Biochemist: The target is an anti-sigma factor antagonist from unclassified Candidatus Omnitrophota: MKIRQSDINGIKVLDVEGDVNMDNSQELRAVLKQLVKDGVKKLLVDLSGSNYIDSSCLATFIEMRKKMNEIDGNIYISSVSGKVKGIFEVSKVDTLFKIFSSKKEALEQI

The starting binder is a nanobody, numbered sequentially along its chain: QVQLQESGGGLVQAGGSLRLSCAASGNPVSDLDMGWYRQAPGKEREFVAAIFIEGIILYADSVKGRFTISRDNAKNTVYLQMNSLKPEDTAVYYCASDLYDYWGQGTQVTVSS

Predicted complex (target, then binder):
């Protein structure tokens, strides 16, 4: 798994490449925690490069949503595959997040 | 501010069951996201299960269908019911609140083949 960070129009963008599983989910978690500590108010996580995320990743997203809300920020998700979309829906985690079909759409609406 | 104490670990044969308890003090468990993590020797700590204040419950794929997380607000305690245990479940199990902010000291679970 690789994570690329960028800043686009005041939005912190994380591009996640590769599957997120229990062997590497701590790396994503560490990046997200640091961004909240840094006071990032607008965070977009793009999953176009990922075909699978595990429950540890979902738990991390829920926790980061809460930490972002405490600082009046937001976390958004884009480009989920059909399998990843199903994982969100079965767990009902999709009810907690604004999920965009693409990074471009997200950046235009945030 | 939140203090967590795990109990219920031990030695069990493969296929057996254990129930872990996490007693909380300082805050009601109903106001906390609560989770279980485990660490085997020489490995990094890994997610096992979580119960969120919104009512969402998540499990790691390796334990789904075998483990059940629950909470008892009257006892201020979170449980992990572990069934159909396997040797690969051997680890120190930690209770945590808000996923990372407060940790217990851990309880050892050893599953013999």
């Amino acid at each position: 798994m690789k994570i690329r960070q960028s800043d686009i129009n005041g939005i912190k963008v994380l591009d996640v490449e590769g599957d997120v599983n229990m062997d590497n989910s701590q790396e994503l978690r560490a990046v997200l925690k640091q961004l909240v500590k840094d006071g990032v108010k607008k965070l977009l996580v793009d999953l176009s490069g990922s075909n699978y995320i595990d429950s540890s990743c979902l738990a991390t997203f829920i926790e980061m949503r809460k930490k972002m809300n405490e600082i009046d920020g937001n976390i958004y998700i884009s480009s989920v595959s059909g399998k990843v979309k199903g994982i969100f829906e079965v767990s009902k985690v999709d009810t907690l997040f604004k999920i965009f079909s693409s990074k471009k759409e997200a950046l235009e609406q945030i | 501010q939140v203090q967590l104490q795990e109990s219920g670990g031990g030695l069990v044969q493969a296929g057996g069951s254990l129930r872990l308890s996490c007693a909380a003090s300082g805050n009601p468990v109903s106001d906390l996201d609560m989770g279980w993590y485990r660490q085997a020797p020489g490995k990094e700590r890994e997610f096992v299960a979580a119960i969120f204040i919104e009512g969402i419950i998540l499990y790691a794929d390796s334990v789904k269908g075998r483990f059940t997380i629950s909470r008892d607000n009257a006892k201020n305690t979170v449980y992990l019911q572990m069934n159909s245990l396997k040797p690969e479940d051997t680890a120190v199990y930690y209770c945590a609140s808000d996923l990372y902010d407060y940790w217990g000291q851990g309880t050892q679970v050893t599953v013999s083949s």

How does it sit?

Structural biologist: Mostly against helices. Its Phe47, Phe52, Ile56 and Leu58 cover a largely nonpolar target patch including Ala59, Ile62 and Val93. Its Asp33, Glu54 and Asp101 form salt bridges among the target's Arg65, Lys66 and Lys67. All structures and outcomes here are computed, not measured.

Biochemist: The first step is Phe52→Val with Ile53→Asp, in CDR2. Phe52 rests on the target's Ala59 and Ile62, while Ile53 grazes Lys66. Does this cost us any predicted binding?

Structural biologist: Yes, predicted binding drops, and no reliable pose emerges. Valine may be too small to replace the ring, though either edit could be responsible. The parent, our best design so far, stays.

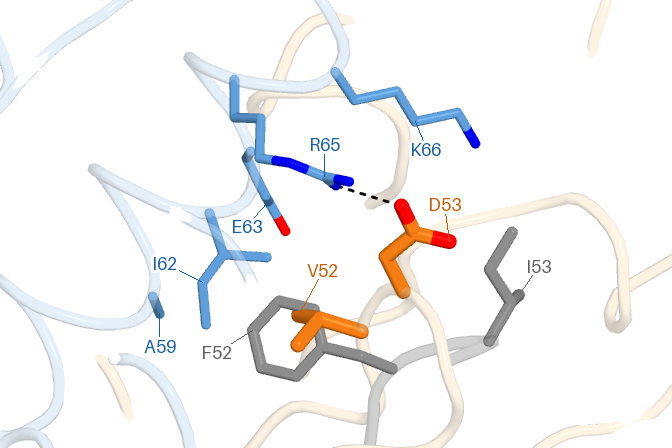
Phe52→Val and Ile53→Asp near the target's Ala59, Ile62 and Lys66, with old side chains gray, new ones orange and target residues blue. The close-ups each come from a single predicted structure, whose polar contacts are dashed; a bond that most other predictions lack is treated as absent in the text.

Biochemist: In CDR3, Tyr100 lies against the target's Arg29. Characterise the outcome of Tyr100→Trp.

Structural biologist: Improved predicted binding, so this becomes the parent. Tryptophan keeps Arg29 and adds the target's Ala59 and Glu63, probably because its larger ring spans more surface. The binder's Glu54 also gains contact with Leu96.

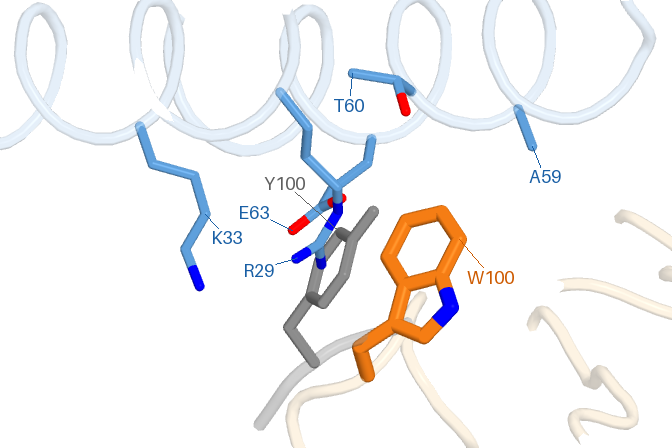
Tyr100→Trp with the target's Arg29, Ala59 and Glu63.

Biochemist: Predict the consequence of Phe52→Ile with Ile53→Leu, again by the target's Ala59, Ile62 and Lys66.

Structural biologist: Weaker engagement is predicted; the parent stands. Ile52 keeps Ile62 but loses Ala59, and Leu53 still only brushes Lys66. Reduced coverage may explain it, although Trp100 picks up the target's Lys33.

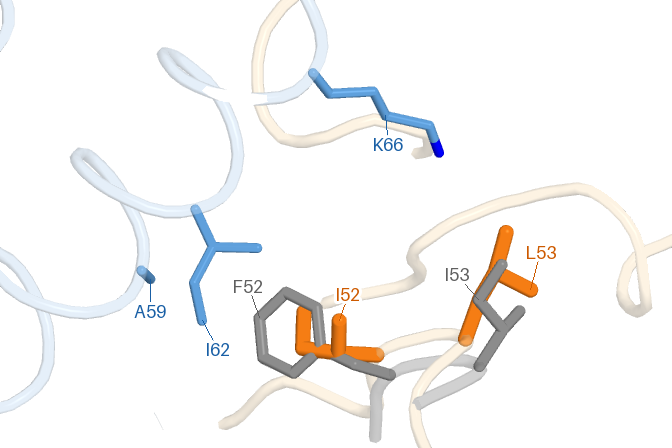
Phe52→Ile and Ile53→Leu with the target's Ala59, Ile62 and Lys66.

Biochemist: Is weaker binding predicted for Phe52→Leu with Trp100→Phe? Both old rings touch the target's Ala59.

Structural biologist: Yes, much weaker binding is predicted, so neither is kept. The pose is uncertain; shrinking both side chains plausibly removes too much packing.

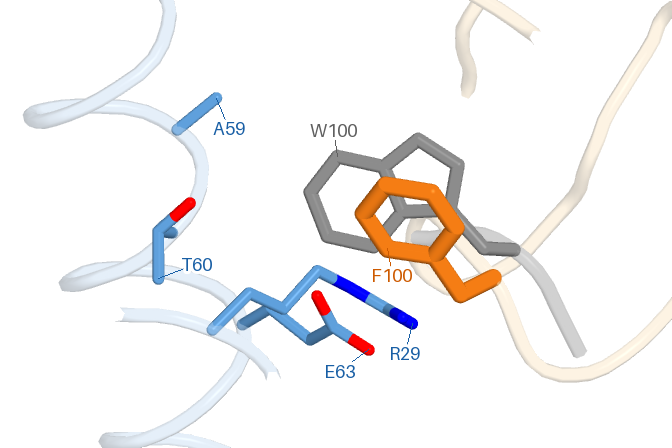
Trp100→Phe with the target's Arg29, Ala59 and Glu63.

Biochemist: The binder's Leu58, in CDR2, meets the target's Leu58 and Ala59. What's the effect of Leu58→Ile?

Structural biologist: Negative, and strongly so in the prediction. Isoleucine trades the target's Ala59 for Ser55, and the binder's Ile56 loses Val93. Branching nearer the backbone seems to spoil the fit despite equal size. Leucine stays.

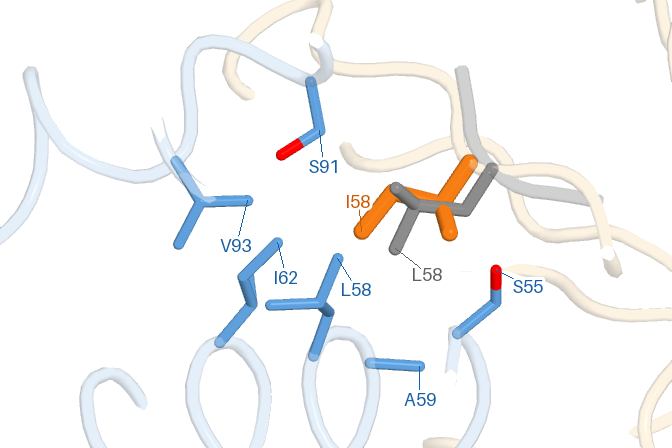
Leu58→Ile with the target's Ser55, Leu58, Ala59 and Val93.

Biochemist: Glu54 pairs with the target's Arg65 and Lys66, and Trp100 reaches from Arg29 to Glu63. Does Glu54→Trp with Trp100→His undermine the parent?

Structural biologist: Yes, severely by prediction, so both are dropped. The variant has no dependable placement, but removing an acid and a broad ring together could explain the loss.

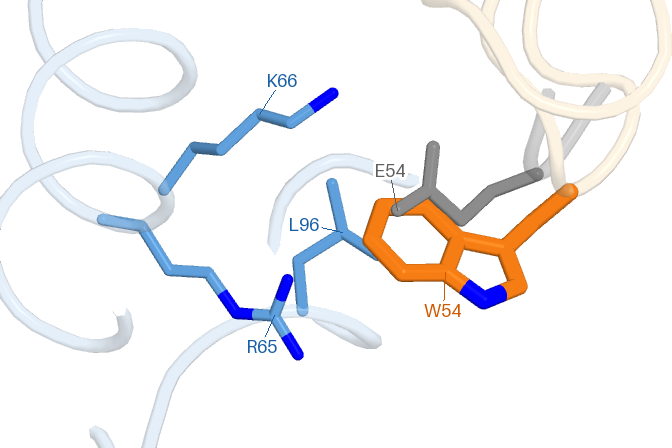
Glu54→Trp with the target's Arg65, Lys66 and Leu96.

Biochemist: Ile53 skims the target's Lys66, and Ile56 sits on Val93 and Leu96. Is there a cost to Ile53→Ser with Ile56→Phe?

Structural biologist: Yes, modelled binding falls, and the parent remains. Ser53 hydrogen-bonds to Lys66, and Phe56 touches the target's Ile62, Ser91, Lys92 and Val93. However, both Phe56 and Glu54 miss Leu96, so the added contacts may come with a poorer fit.

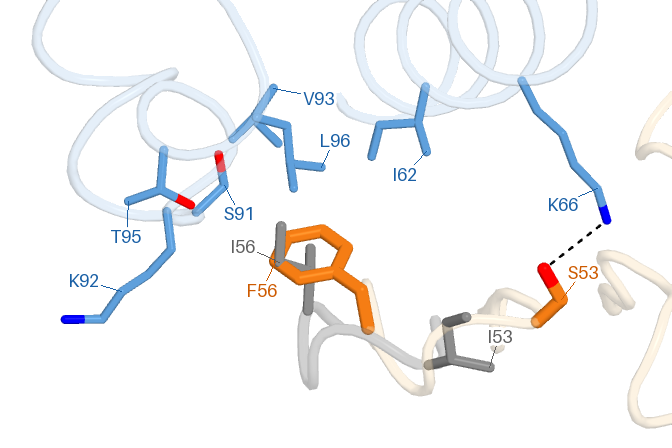
Ile56→Phe and Ile53→Ser with the target's Ile62, Lys66, Val93 and Leu96.

Biochemist: How would you characterise Glu54→Phe with Tyr59→Gln? Glu54 holds the target's Arg65 and Lys66; Tyr59 makes a backbone hydrogen bond to Ser55.

Structural biologist: Impaired binding is predicted, so neither carries forward. Gln59 keeps the backbone bond and Phe54 touches Leu96, but the acid's salt bridges vanish. That is the likelier cause, despite a new hydrogen bond from Trp100 to the target's Glu63.

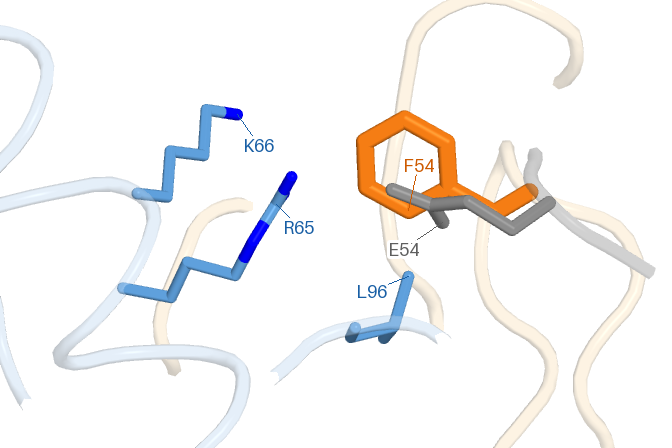
Glu54→Phe with the target's Arg65, Lys66 and Leu96.

Biochemist: Asp33, in CDR1, pairs with the target's Lys66, and Trp100 covers Arg29, Ala59 and Glu63. What do you predict for Asp33→Ser with Trp100→Tyr?

Structural biologist: Weaker engagement is expected; we keep the parent. Ser33 makes no lasting contact, Tyr100 retains only Arg29, and Glu54 also releases Lys66. A new salt bridge from Asp101 to the target's Lys33 apparently cannot compensate.

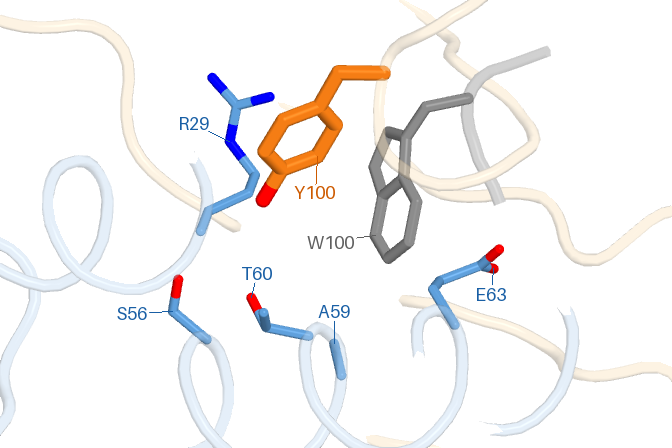
Trp100→Tyr with the target's Arg29, Ala59 and Glu63.

Biochemist: Is weaker binding expected from Asp33→Phe, Ile53→Val and Ile56→Ala? The first two positions face the target's Lys66, the third Val93 and Leu96.

Structural biologist: Yes, far weaker binding is expected, and all are discarded. Without a trustworthy pose, I can only suspect the loss of both charge pairing and nonpolar bulk.

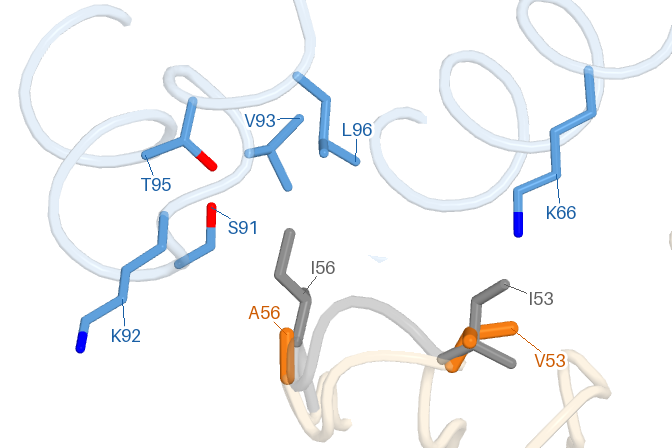
Ile56→Ala and Ile53→Val, overlaid on the parent's pose, with the target's Lys66, Val93 and Leu96.

Biochemist: Next come Pro28→Thr, Leu99→Ala and Trp100→Arg. Pro28, in CDR1, has no stable contact; Leu99 and Trp100 both touch the target's Glu63. The effect?

Structural biologist: Positive, as computed, and all three enter the parent. Arg100 forms a salt bridge with Glu63 and lies against the target's Arg29 despite their like charges. Ala99 touches Glu63 and Lys67, and its backbone hydrogen-bonds to Arg29. Thr28 stays off the interface. The new polar bonds may drive the gain, but this step cannot apportion credit.

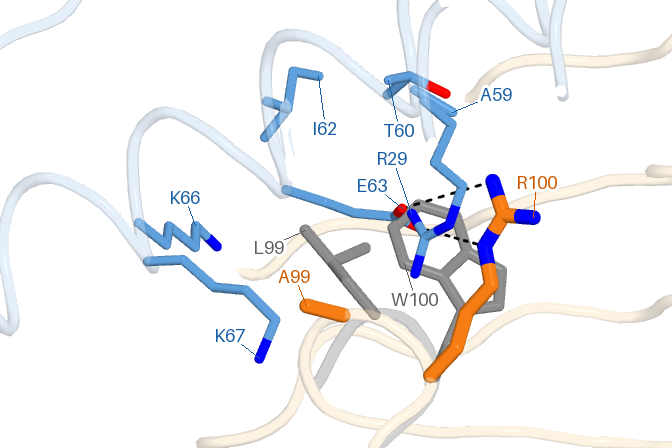
Trp100→Arg and Leu99→Ala with the target's Arg29, Glu63 and Lys67.

Biochemist: Does Met34→Ile with Tyr59→Pro undermine that? Met34, in CDR1, makes no steady contact, and Tyr59's backbone binds the target's Ser55.

Structural biologist: No, it builds on it in the prediction, giving a new parent. Pro59 keeps that bond and Ile34 stays clear of the target, so the contacts don't explain the gain.

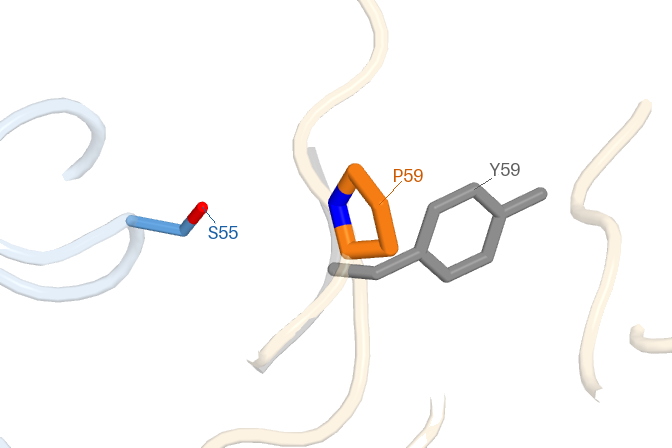
Tyr59→Pro with the target's Ser55.

Biochemist: Do Pro59→Tyr and Arg100→Tyr cost anything? Pro59 bonds to the target's Ser55, and Arg100 pairs with Glu63.

Structural biologist: Yes, a great deal of predicted binding, so the parent is unchanged. The Ser55 bond survives, and Tyr100 touches Arg29 and hydrogen-bonds to Glu63. A neutral hydroxyl may be a poor substitute for the charge.

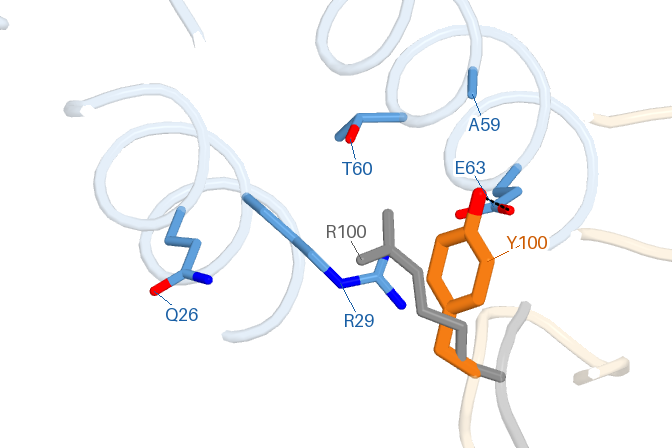
Arg100→Tyr with the target's Arg29 and Glu63.

Biochemist: Characterise Ile53→Arg, Pro59→Leu and Arg100→Gly, at positions facing the target's Lys66, Ser55 and Glu63 respectively.

Structural biologist: Badly impaired binding is predicted; none is retained. Leu59 preserves the backbone bond, but Arg53 brings positive charge near Lys66, and Gly100 loses Glu63 and scarcely reaches Arg29. Both repulsion and the missing bridge could contribute.

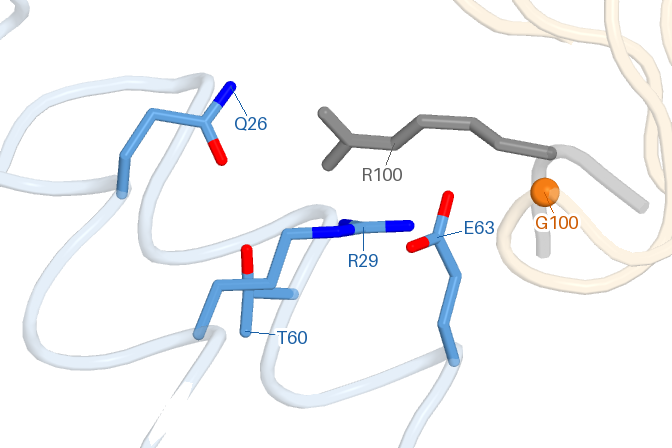
Arg100→Gly with the target's Arg29 and Glu63.

Biochemist: Predict the consequence of Asp33→Gln with Leu58→Lys. Asp33 pairs with the target's Lys66; our Leu58 meets its Leu58 and Ala59.

Structural biologist: Much weaker modelled engagement, so the parent holds. No convincing pose appears. The edits neutralise an acid and put charge at a nonpolar patch, and either could hurt.

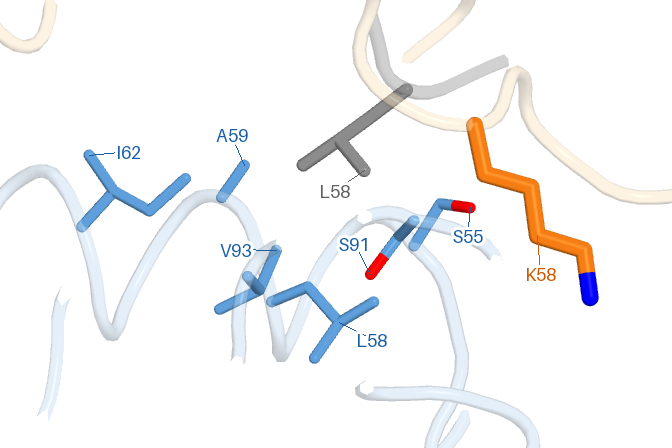
Leu58→Lys, overlaid on the parent's pose, with the target's Leu58, Ala59 and Ile62.

Biochemist: Is weaker binding predicted for Arg100→Leu alone, where arginine touches the target's Arg29 and Glu63?

Structural biologist: Yes, far weaker binding is predicted, and arginine stays. Leucine still touches Arg29, but the Glu63 bridge goes, as does Ala99's backbone bond. Removing the like charge beside Arg29 apparently matters less than losing these.

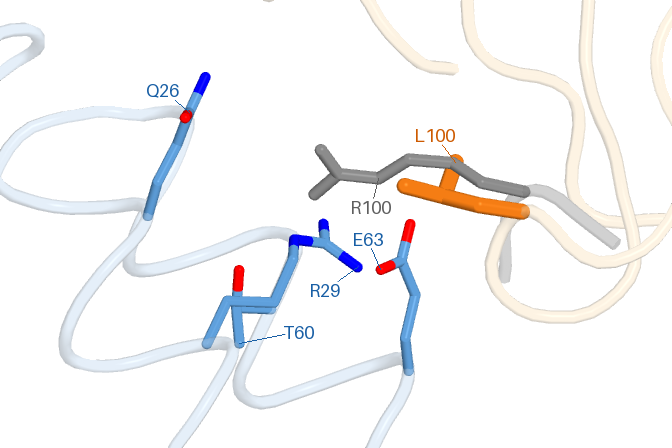
Arg100→Leu with the target's Arg29 and Glu63.

Biochemist: What about Asp33→Ser, Ile53→Ser and Arg100→Tyr? The first two positions adjoin the target's Lys66, and Arg100 holds Glu63.

Structural biologist: Negative, by a wide computed margin; the parent is kept. The pose shifts: Tyr100 moves to the target's Ser55 and Ser56, the new serines make only glancing contacts, and Glu54 loses Lys66. Without those charged anchors, the binder seems to slide.

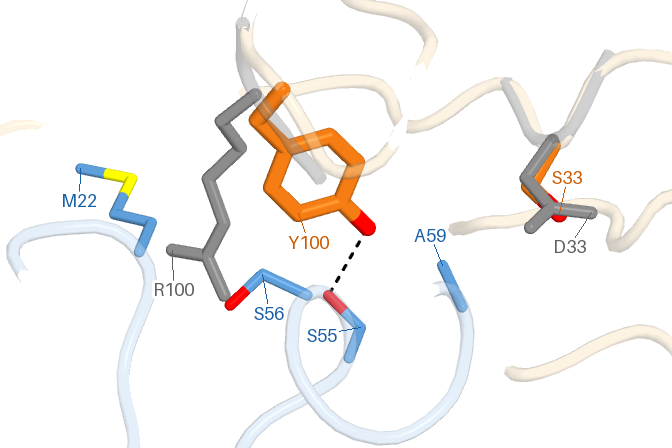
Arg100→Tyr and Asp33→Ser, with the parent overlaid on the new pose, near the target's Ser55, Ser56 and Ala59.

Biochemist: Does Arg100→Tyr by itself, at the contact with the target's Arg29 and Glu63, undermine the parent?

Structural biologist: Yes, predicted binding falls sharply, and the edit is rejected. Here tyrosine finds no consistent contact. Its placement varies between variants, but none restores the Glu63 salt bridge, which likely explains arginine's advantage.

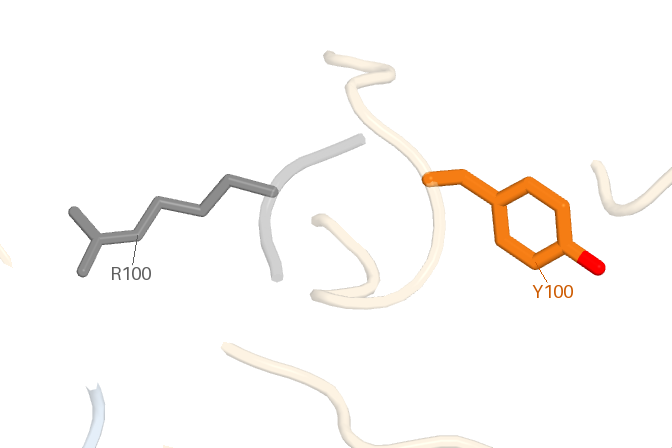
Arg100→Tyr, with the parent overlaid on the new pose and no target residue near enough to draw.

Biochemist: Which design comes out best overall?

Structural biologist: The one carrying Pro28→Thr, Met34→Ile, Tyr59→Pro, Leu99→Ala and Tyr100→Arg, with a confidently modelled interface and far better predicted binding than the start: QVQLQESGGGLVQAGGSLRLSCAASGNTVSDLDIGWYRQAPGKEREFVAAIFIEGIILPADSVKGRFTISRDNAKNTVYLQMNSLKPEDTAVYYCASDARDYWGQGTQVTVSS

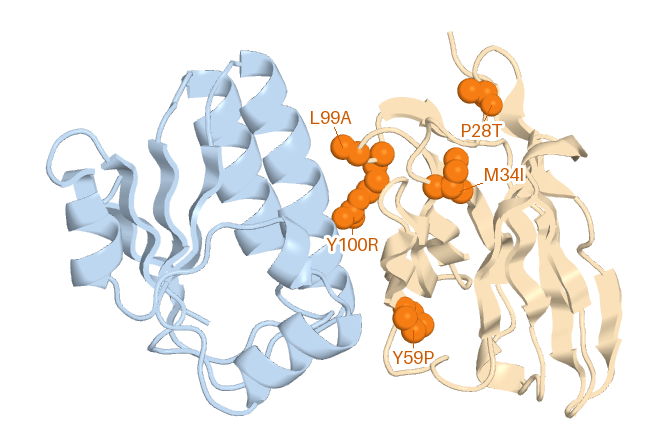
The final complex, target pale blue and binder pale orange, with side chains that differ from the start as orange spheres.

Biochemist: So what does this target want?

Structural biologist: The predictions favor a nonpolar centre bordered by complementary charges. The binder's Phe47, Phe52, Ile56 and Leu58 cover the patch around the target's Ala59, Ile62 and Val93. Acids at binder positions 33, 54 and 101 meet the target's Arg65, Lys66 and Lys67, while arginine at 100 pairs with Glu63. Binder positions 59 and 99 contribute backbone hydrogen bonds, with proline and alanine favored, though each arrived alongside other edits.

Single edits give the clearest warnings: avoid isoleucine at binder position 58, and leucine or tyrosine in place of Arg100. Combined edits suggest, less firmly, that one should avoid shrinking Phe52, resizing Ile56, or removing the acids at 33 and 54.